Nanobody edits against a PepSY-like beta-lactamase inhibitor

Target, a PepSY-like beta-lactamase inhibitor from Prolixibacteraceae (possibly a single domain): MDAKHFFTKLFSANKSTHTPPVVLTRFNQQFEHPLNVEWQKIGDQFEALFYKNELEHIARYAPTGEMTNLKVNLPLEQLPENIEAEAKKHGELMNVIRIENGKILKFELIVRDRQMNRYFLLISHEGEVIEKEKL

Starting nanobody: QVQLQESGGGLVQPGGSLRLSCIASGRTYALRYVGWFRQVPGKERTFVSGIRWSDGSTYYVNSVKGRFTISRDRAKNTVYLQMNSLKPEDTAVYYCAATSVLRSGPYWGQGTQVTVSS

Computed backbone of the complex, before any changes:
């Protein structure tokens, strides 16, 4: 894949002006008084970025109105102790996101090591590192 | 999440040079790719150059190779596009764009005008 094709595809997601009414209805039923709501279409799904209780949220919906994913940017101190312990093996915590996909709970973390390298970590509720990516 | 601000555009004669800057703010620790796109009125934005934040790997569309150089300063959260040997067909609004590991969709700046004419 050449660079033009790769970058054009990577940056093709667009601000959504045609979010289905069923998605909007379900969003407003699930989140009371959301602030600064921005919608984006990602493939065949719709994603809301918004603030609630001063925390950033990202909620993703199928076109049918089913919420398929919820991300909440948490204060660092709210990371469960077992997840924090695993994360600290990789570096100092910089960011914590809790992910809810149905009943499955995971954490997306950013850590910084002593060499000032940053890593993205995806960790299961049980503390297993699922993914690690240098940033 | 991430905000982008371009600067450095202007009017220049053919064969001249300009340096564009893009300052990222907000959750910059989560950047994956940063790039430059350009848009001529009535047409879609098209890719110009990009850089992978983690390792500094650079990418160019063929029409600018050898003339444009992208670089980054991670300490200043800034990406540069050095544009040399400018041609009238390089005239466009140049947009900085970025992706993040924390969100699927991209972030865009407001754009800076580059005009190459005698």

All structures and binding effects here are inferred by computation, not measured. Numbering runs sequentially along each chain, without an antibody scheme.

The target's site includes a hydrophobic helix bearing F7, L10 and F11, a largely nonpolar patch around M94, I110, F120 and L135, and charged strand residues such as E56, R60 and E133. The nanobody covers the helix with framework and loop residues, and reaches the strands mainly through CDR1 and CDR3. Every edit is to the binder.

Judged against the starting design, R103→Y confers diminished predicted binding. In CDR3, arginine rests on target I58. Tyrosine keeps that contact and hydrogen-bonds to target E56, but binder R74 loses its bond to the backbone of target L135, which may offset the gain.

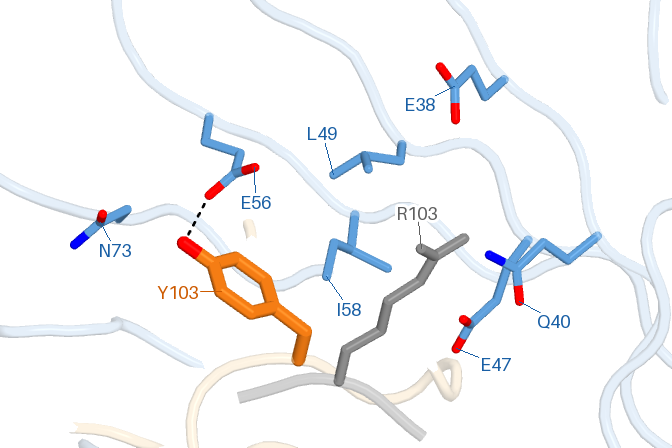
R103→Y is shown with the old side chain gray, the new one orange, and target residues including E56 and I58 blue. The close-ups each come from a single predicted structure, whose polar contacts are dashed; some don't hold up in repeat predictions, and the text doesn't count them.

Scoring of G50→A places its predicted binding about level with the start. The added CDR2 methyl meets target F7, which glycine only grazes. Binder V61 gains target K4 while binder Y59 loses target A3, perhaps an even trade. The edit is not kept.

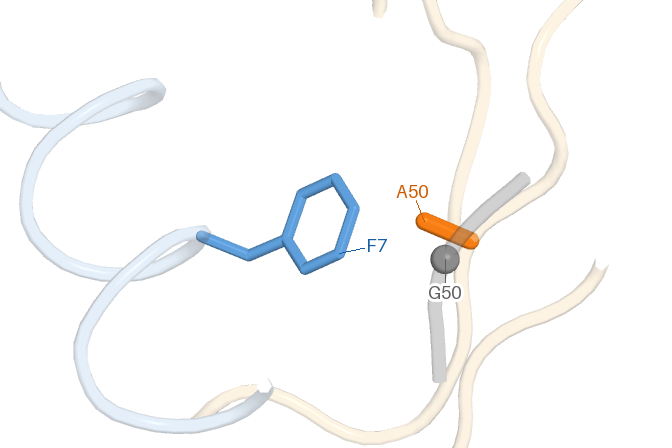
G50→A is shown beside target F7.

The S54→L + V101→Y mutant's modelled grip is far looser than before. Originally, S54 in CDR2 touches target L135, and V101 in CDR3 sits among target I110, F120 and L135. Larger side chains may crowd this patch, but the mutant has no reliable pose to inspect.

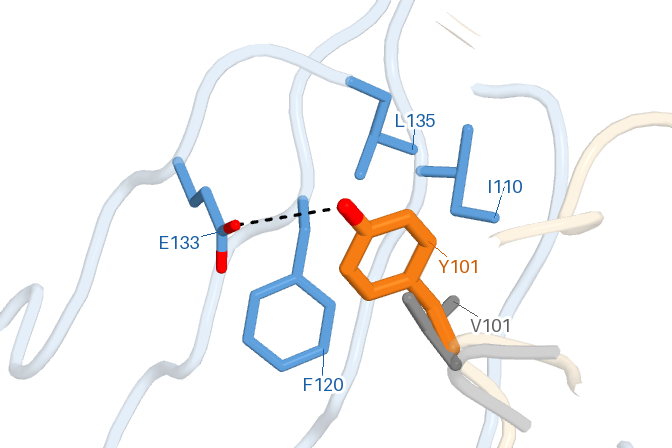
V101→Y is shown with target I110, F120 and L135.

Should V101→N be made alone, recognition is expected to deteriorate sharply. Again the binder cannot be placed with confidence. Asparagine is near valine in size, so the likely cost is putting a polar amide among hydrophobic side chains.

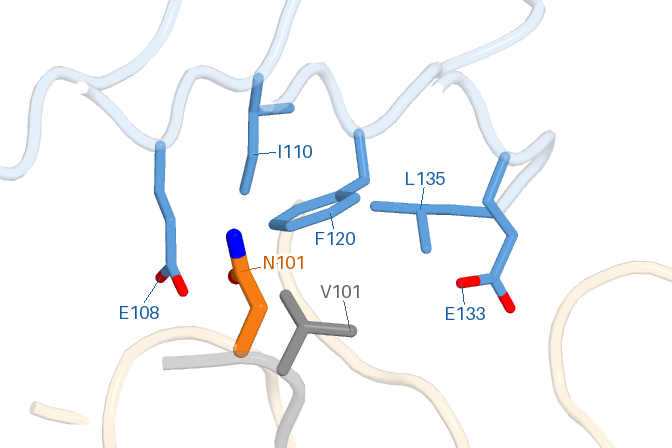
V101→N is shown with target I110, F120 and L135.

Judged against the start, Y33→W + L102→V weakens predicted binding. Either ring at CDR1 position 33 lies against target F6, F7 and L10. In CDR3, the shorter valine keeps target I97 but loses N95 and I110. Lost reach may matter, though the edits are not separated.

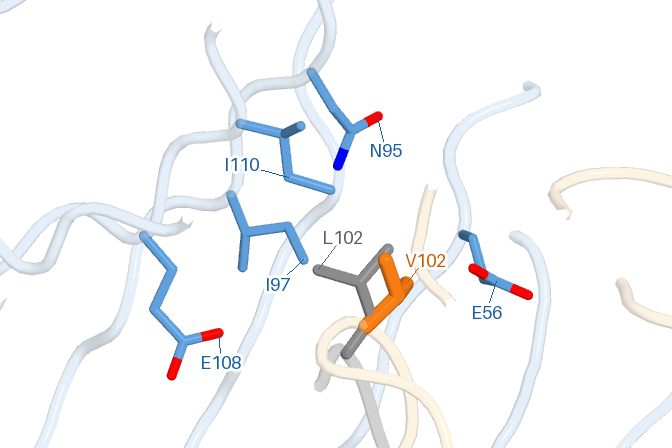
L102→V is shown near target N95, I97 and I110.

Scoring of S104→Y + P106→R puts predicted binding below the start. In CDR3, position 104 trades a hydrogen bond to target R60 for contact with target I58 and K71, while position 106 keeps target F11 and A13. Losing either the bond or proline's rigidity could be responsible.

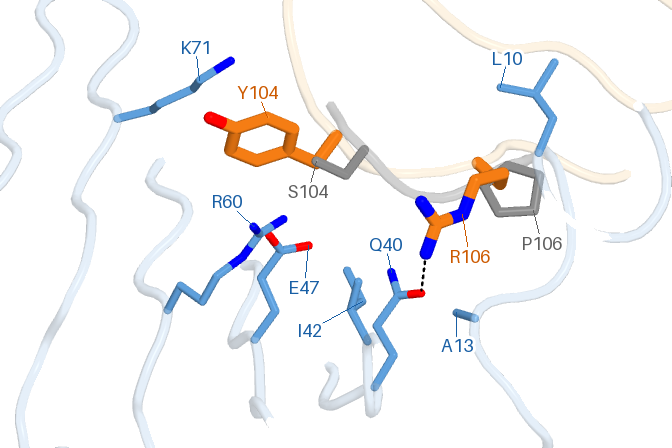
S104→Y + P106→R is shown with target A13, R60 and K71.

The A30→L + R32→I mutant's computed grip is looser than before. In CDR1, A30 only brushes target I110 and L135, whereas R32 forms a salt bridge with target E133. Isoleucine cannot replace that charge, a plausible cost, although the new pose is uncertain. The start remains the best design so far.

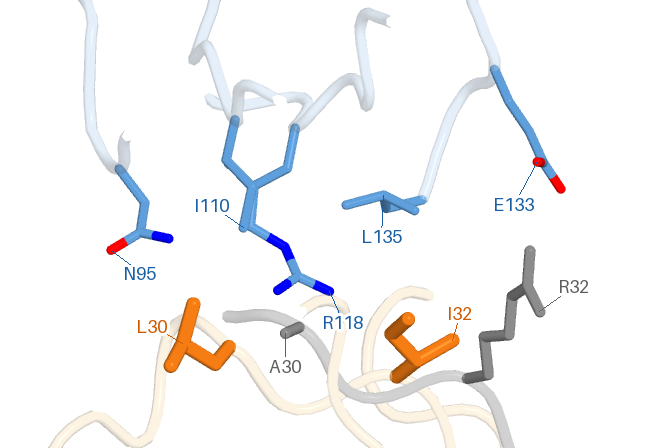
A30→L + R32→I is shown with target I110, E133 and L135.

Should A30→G + L31→I be made, recognition is predicted to improve. Both CDR1 positions stay at the fringe of the interface, near target L135. Binder S54 gains target K134, and binder L102 loses target I97. Direct contacts explain little, so the loop may simply settle differently. Both edits carry forward.

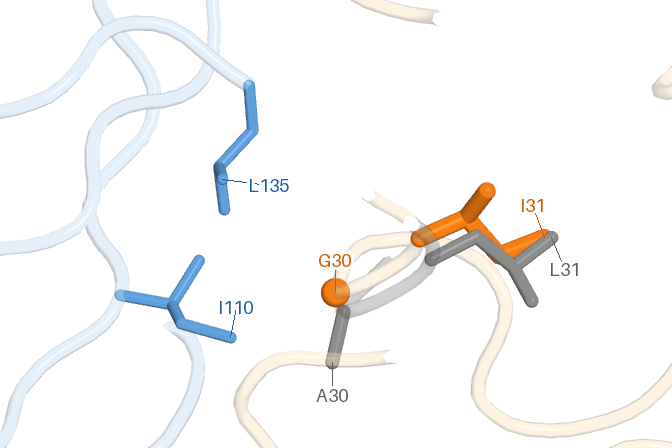
A30→G + L31→I is shown beside target I110 and L135.

Judged against the best design so far, A98→I + R103→Y confers improved predicted binding. In CDR3, position 98 hardly reaches target F11 with either side chain. R103 has only glancing contacts in this background, while tyrosine lies against target E56 and I58 and hydrogen-bonds to E56. Binder Q1 gains a backbone hydrogen bond with target E56, and binder Y33 gains target F11. Since R103→Y alone ranks worse on the starting design, the benefit seems to depend on I98 or the edited CDR1. Both edits are kept.

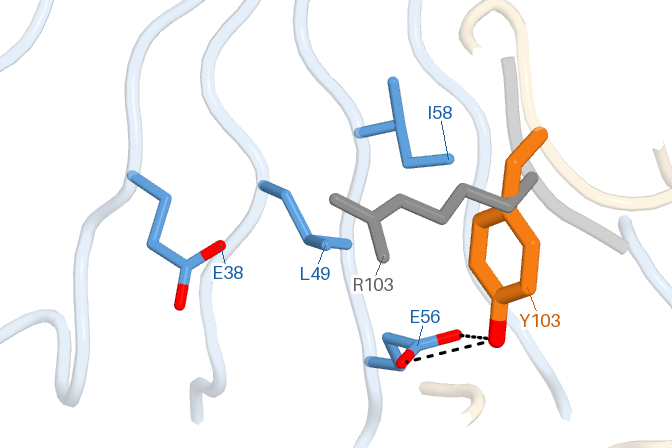
R103→Y is shown with target E38, L49, E56 and I58.

Scoring of G50→A on this background places predicted binding above the best design so far. The methyl again meets target F7, although binder Y33, F37 and Y59 lose target F6, F7 and A3, respectively. The contacts do not explain why a previously neutral edit now helps. A50 is kept.

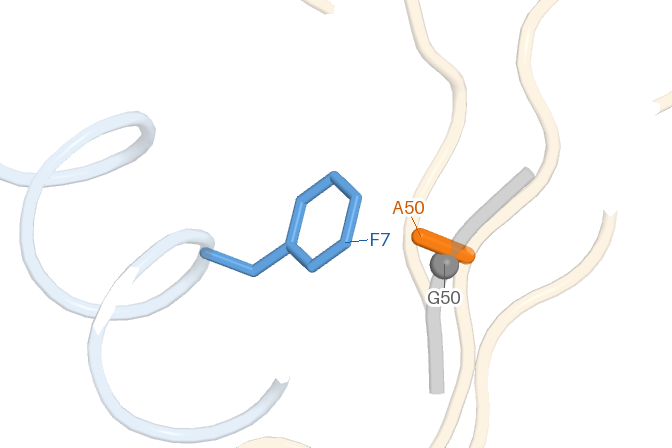
G50→A is shown next to target F7.

The G30→A + A50→G mutant's modelled grip is far looser than before. Position 30 stays peripheral, position 50 largely withdraws from target F7, and binder Q1 loses target L49 amid other shifts. The two reversions cannot be weighed separately, and neither is kept.

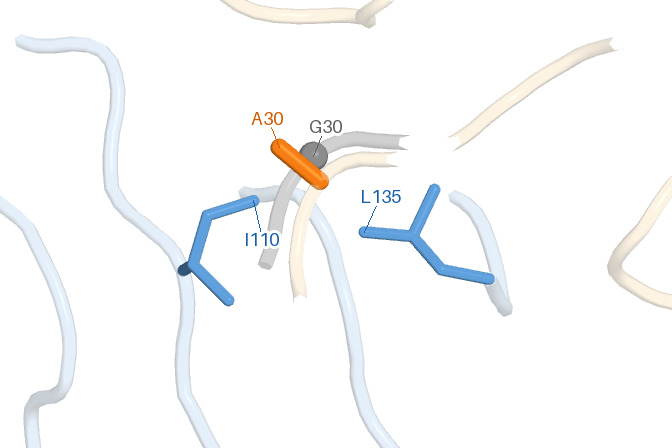
G30→A is shown near target I110 and L135.

Should Y29→W + R52→K be made, recognition is expected to improve. In CDR1, tryptophan keeps target M94 and I110, gives up R118, and both rests against and hydrogen-bonds to target N95. CDR2 position 52 has no stable target contact either way. The broader ring is a plausible contributor, but is not tested alone. Both edits carry forward.

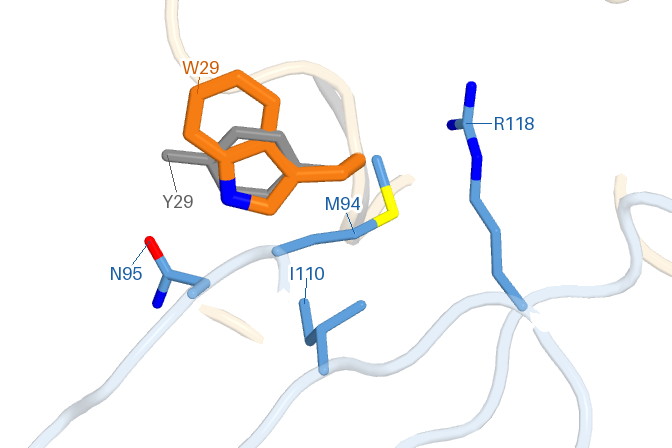
Y29→W is shown with target M94, N95, I110 and R118.

Judged against the best design so far, S104→Y greatly diminishes predicted binding. Serine here touches target I42 and hydrogen-bonds to target E47 and R60. Tyrosine instead lies against target E47, I58 and K71 and bonds to N69. As in the earlier pair, the R60 bond disappears, suggesting that a short hydroxyl side chain suits this charged spot. S104 stays.

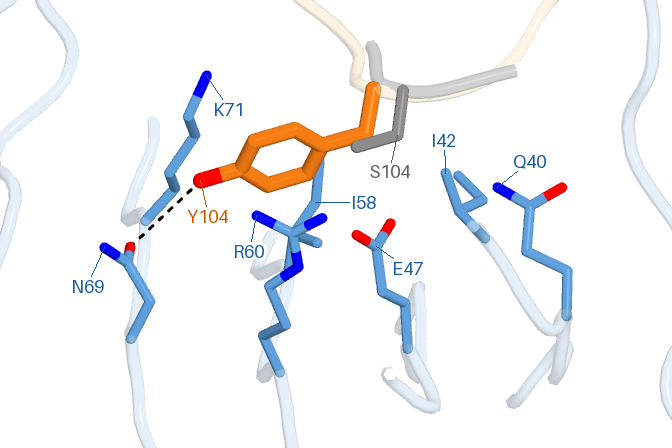
S104→Y is shown among target E47, I58, R60, N69 and K71.

Scoring of W29→Y + I98→A puts predicted binding far below the best design so far. Tyrosine retains tryptophan's partners, including the bond to target N95, and position 98 remains marginal. Binder Y103, however, leaves target E56 and bonds to target Q40. The edited residues' own contacts do not explain the drop, so an indirect effect on CDR3 is possible. W29 and I98 stay.

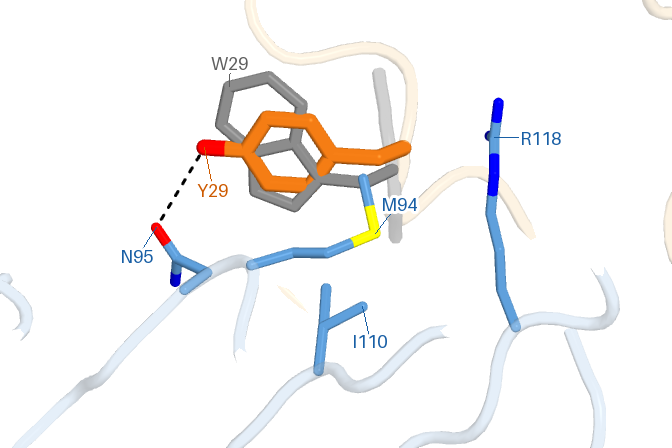
W29→Y is shown with target M94, N95 and I110.

The L102→V + Y103→R mutant's computed grip is much looser than before. Valine exchanges target I110 for I97 and a backbone hydrogen bond with target K71. Arginine leaves target E56 and I58 for a hydrogen bond to Q40 and a salt bridge with E47, while binder W29 loses its bond to target N95. The new polar contacts apparently do not repay these losses, and the pair is dropped.

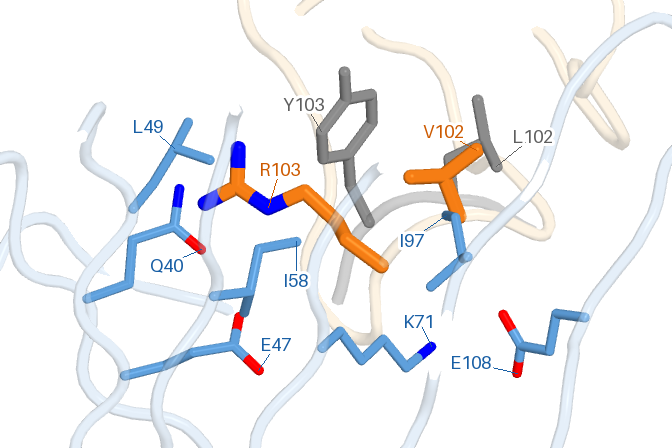
L102→V + Y103→R is shown with target Q40, E47, I58, K71 and I97.

Should A50→Y be made, recognition is predicted to deteriorate. Tyrosine contacts target A3 and F6 instead of F7, and binder F47 loses target A3. A methyl seems to fit beside target F7, where glycine offers little and a ring must point elsewhere. A50 stays.

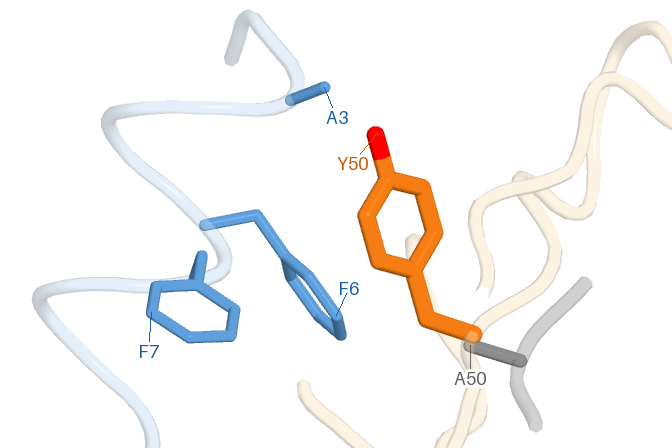
A50→Y is shown with target A3, F6 and F7.

Judged against the best design so far, Y33→A + G105→F confers much weaker predicted binding. Y33 covers target F7, L10 and F11, while G105 in CDR3 just skims target Q40. No dependable pose emerges, so stripping a ring from the helix interface and crowding CDR3 both remain possible causes. Neither edit is kept.

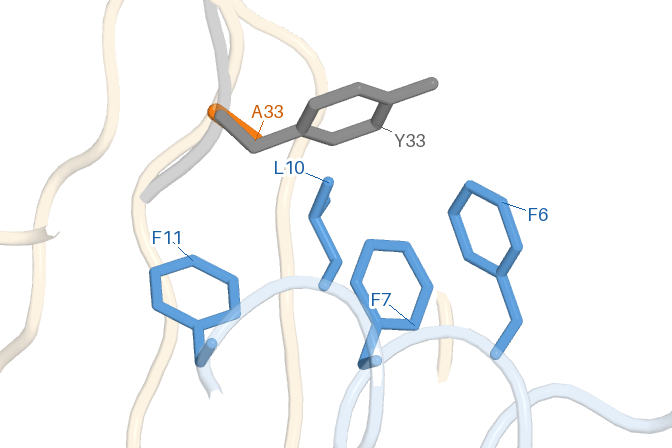
Y33→A is laid onto the earlier design's pose, with target F6, F7, L10 and F11.

The overall best design carries Y29→W + A30→G + L31→I + G50→A + R52→K + A98→I + R103→Y. Its predicted binding is far better than the start's, and its interface is modelled with confidence.

Final nanobody: QVQLQESGGGLVQPGGSLRLSCIASGRTWGIRYVGWFRQVPGKERTFVSAIKWSDGSTYYVNSVKGRFTISRDRAKNTVYLQMNSLKPEDTAVYYCAITSVLYSGPYWGQGTQVTVSS

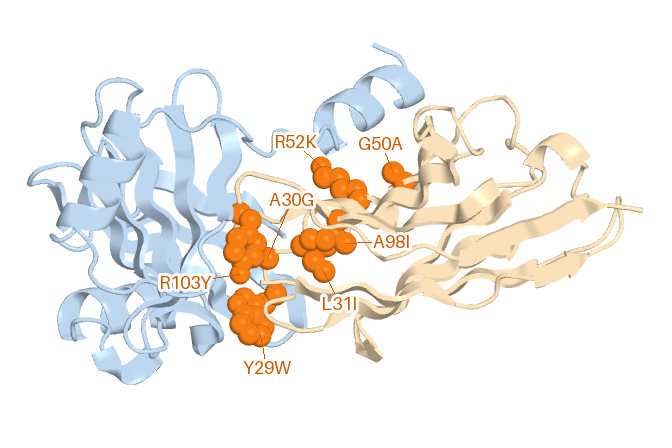
The final complex shows the target in pale blue and the binder in pale orange, with side chains that differ from the start as orange spheres.

The predictions favor a largely aromatic cover for the target helix around F7, L10 and F11. Binder Y33, F37, F47, Y59 and W108 supply the rings, with compact A50, A97, T99 and P106 alongside. At the target's other nonpolar patch, they favor a broad ring at binder 29 against M94, N95 and I110, valine at 101 against F120 and L135, and leucine at 102 reaching I110.

Among polar contacts, the favored design pairs binder R27 and R32 with target E56 and E133, Y103 with target E56, and the small S104 with target E47 and R60. Binder G30, I31, K52 and I98 make little contact and enter only in pairs, so their individual value is unresolved. The value of A50 and Y103 appears to depend on the surrounding sequence.

Single edits argue against asparagine at binder 101 and tyrosine at 50 or 104. Paired edits, less conclusively, argue against enlarging V101, shortening L102, or removing the charge at 32 or the ring at 33.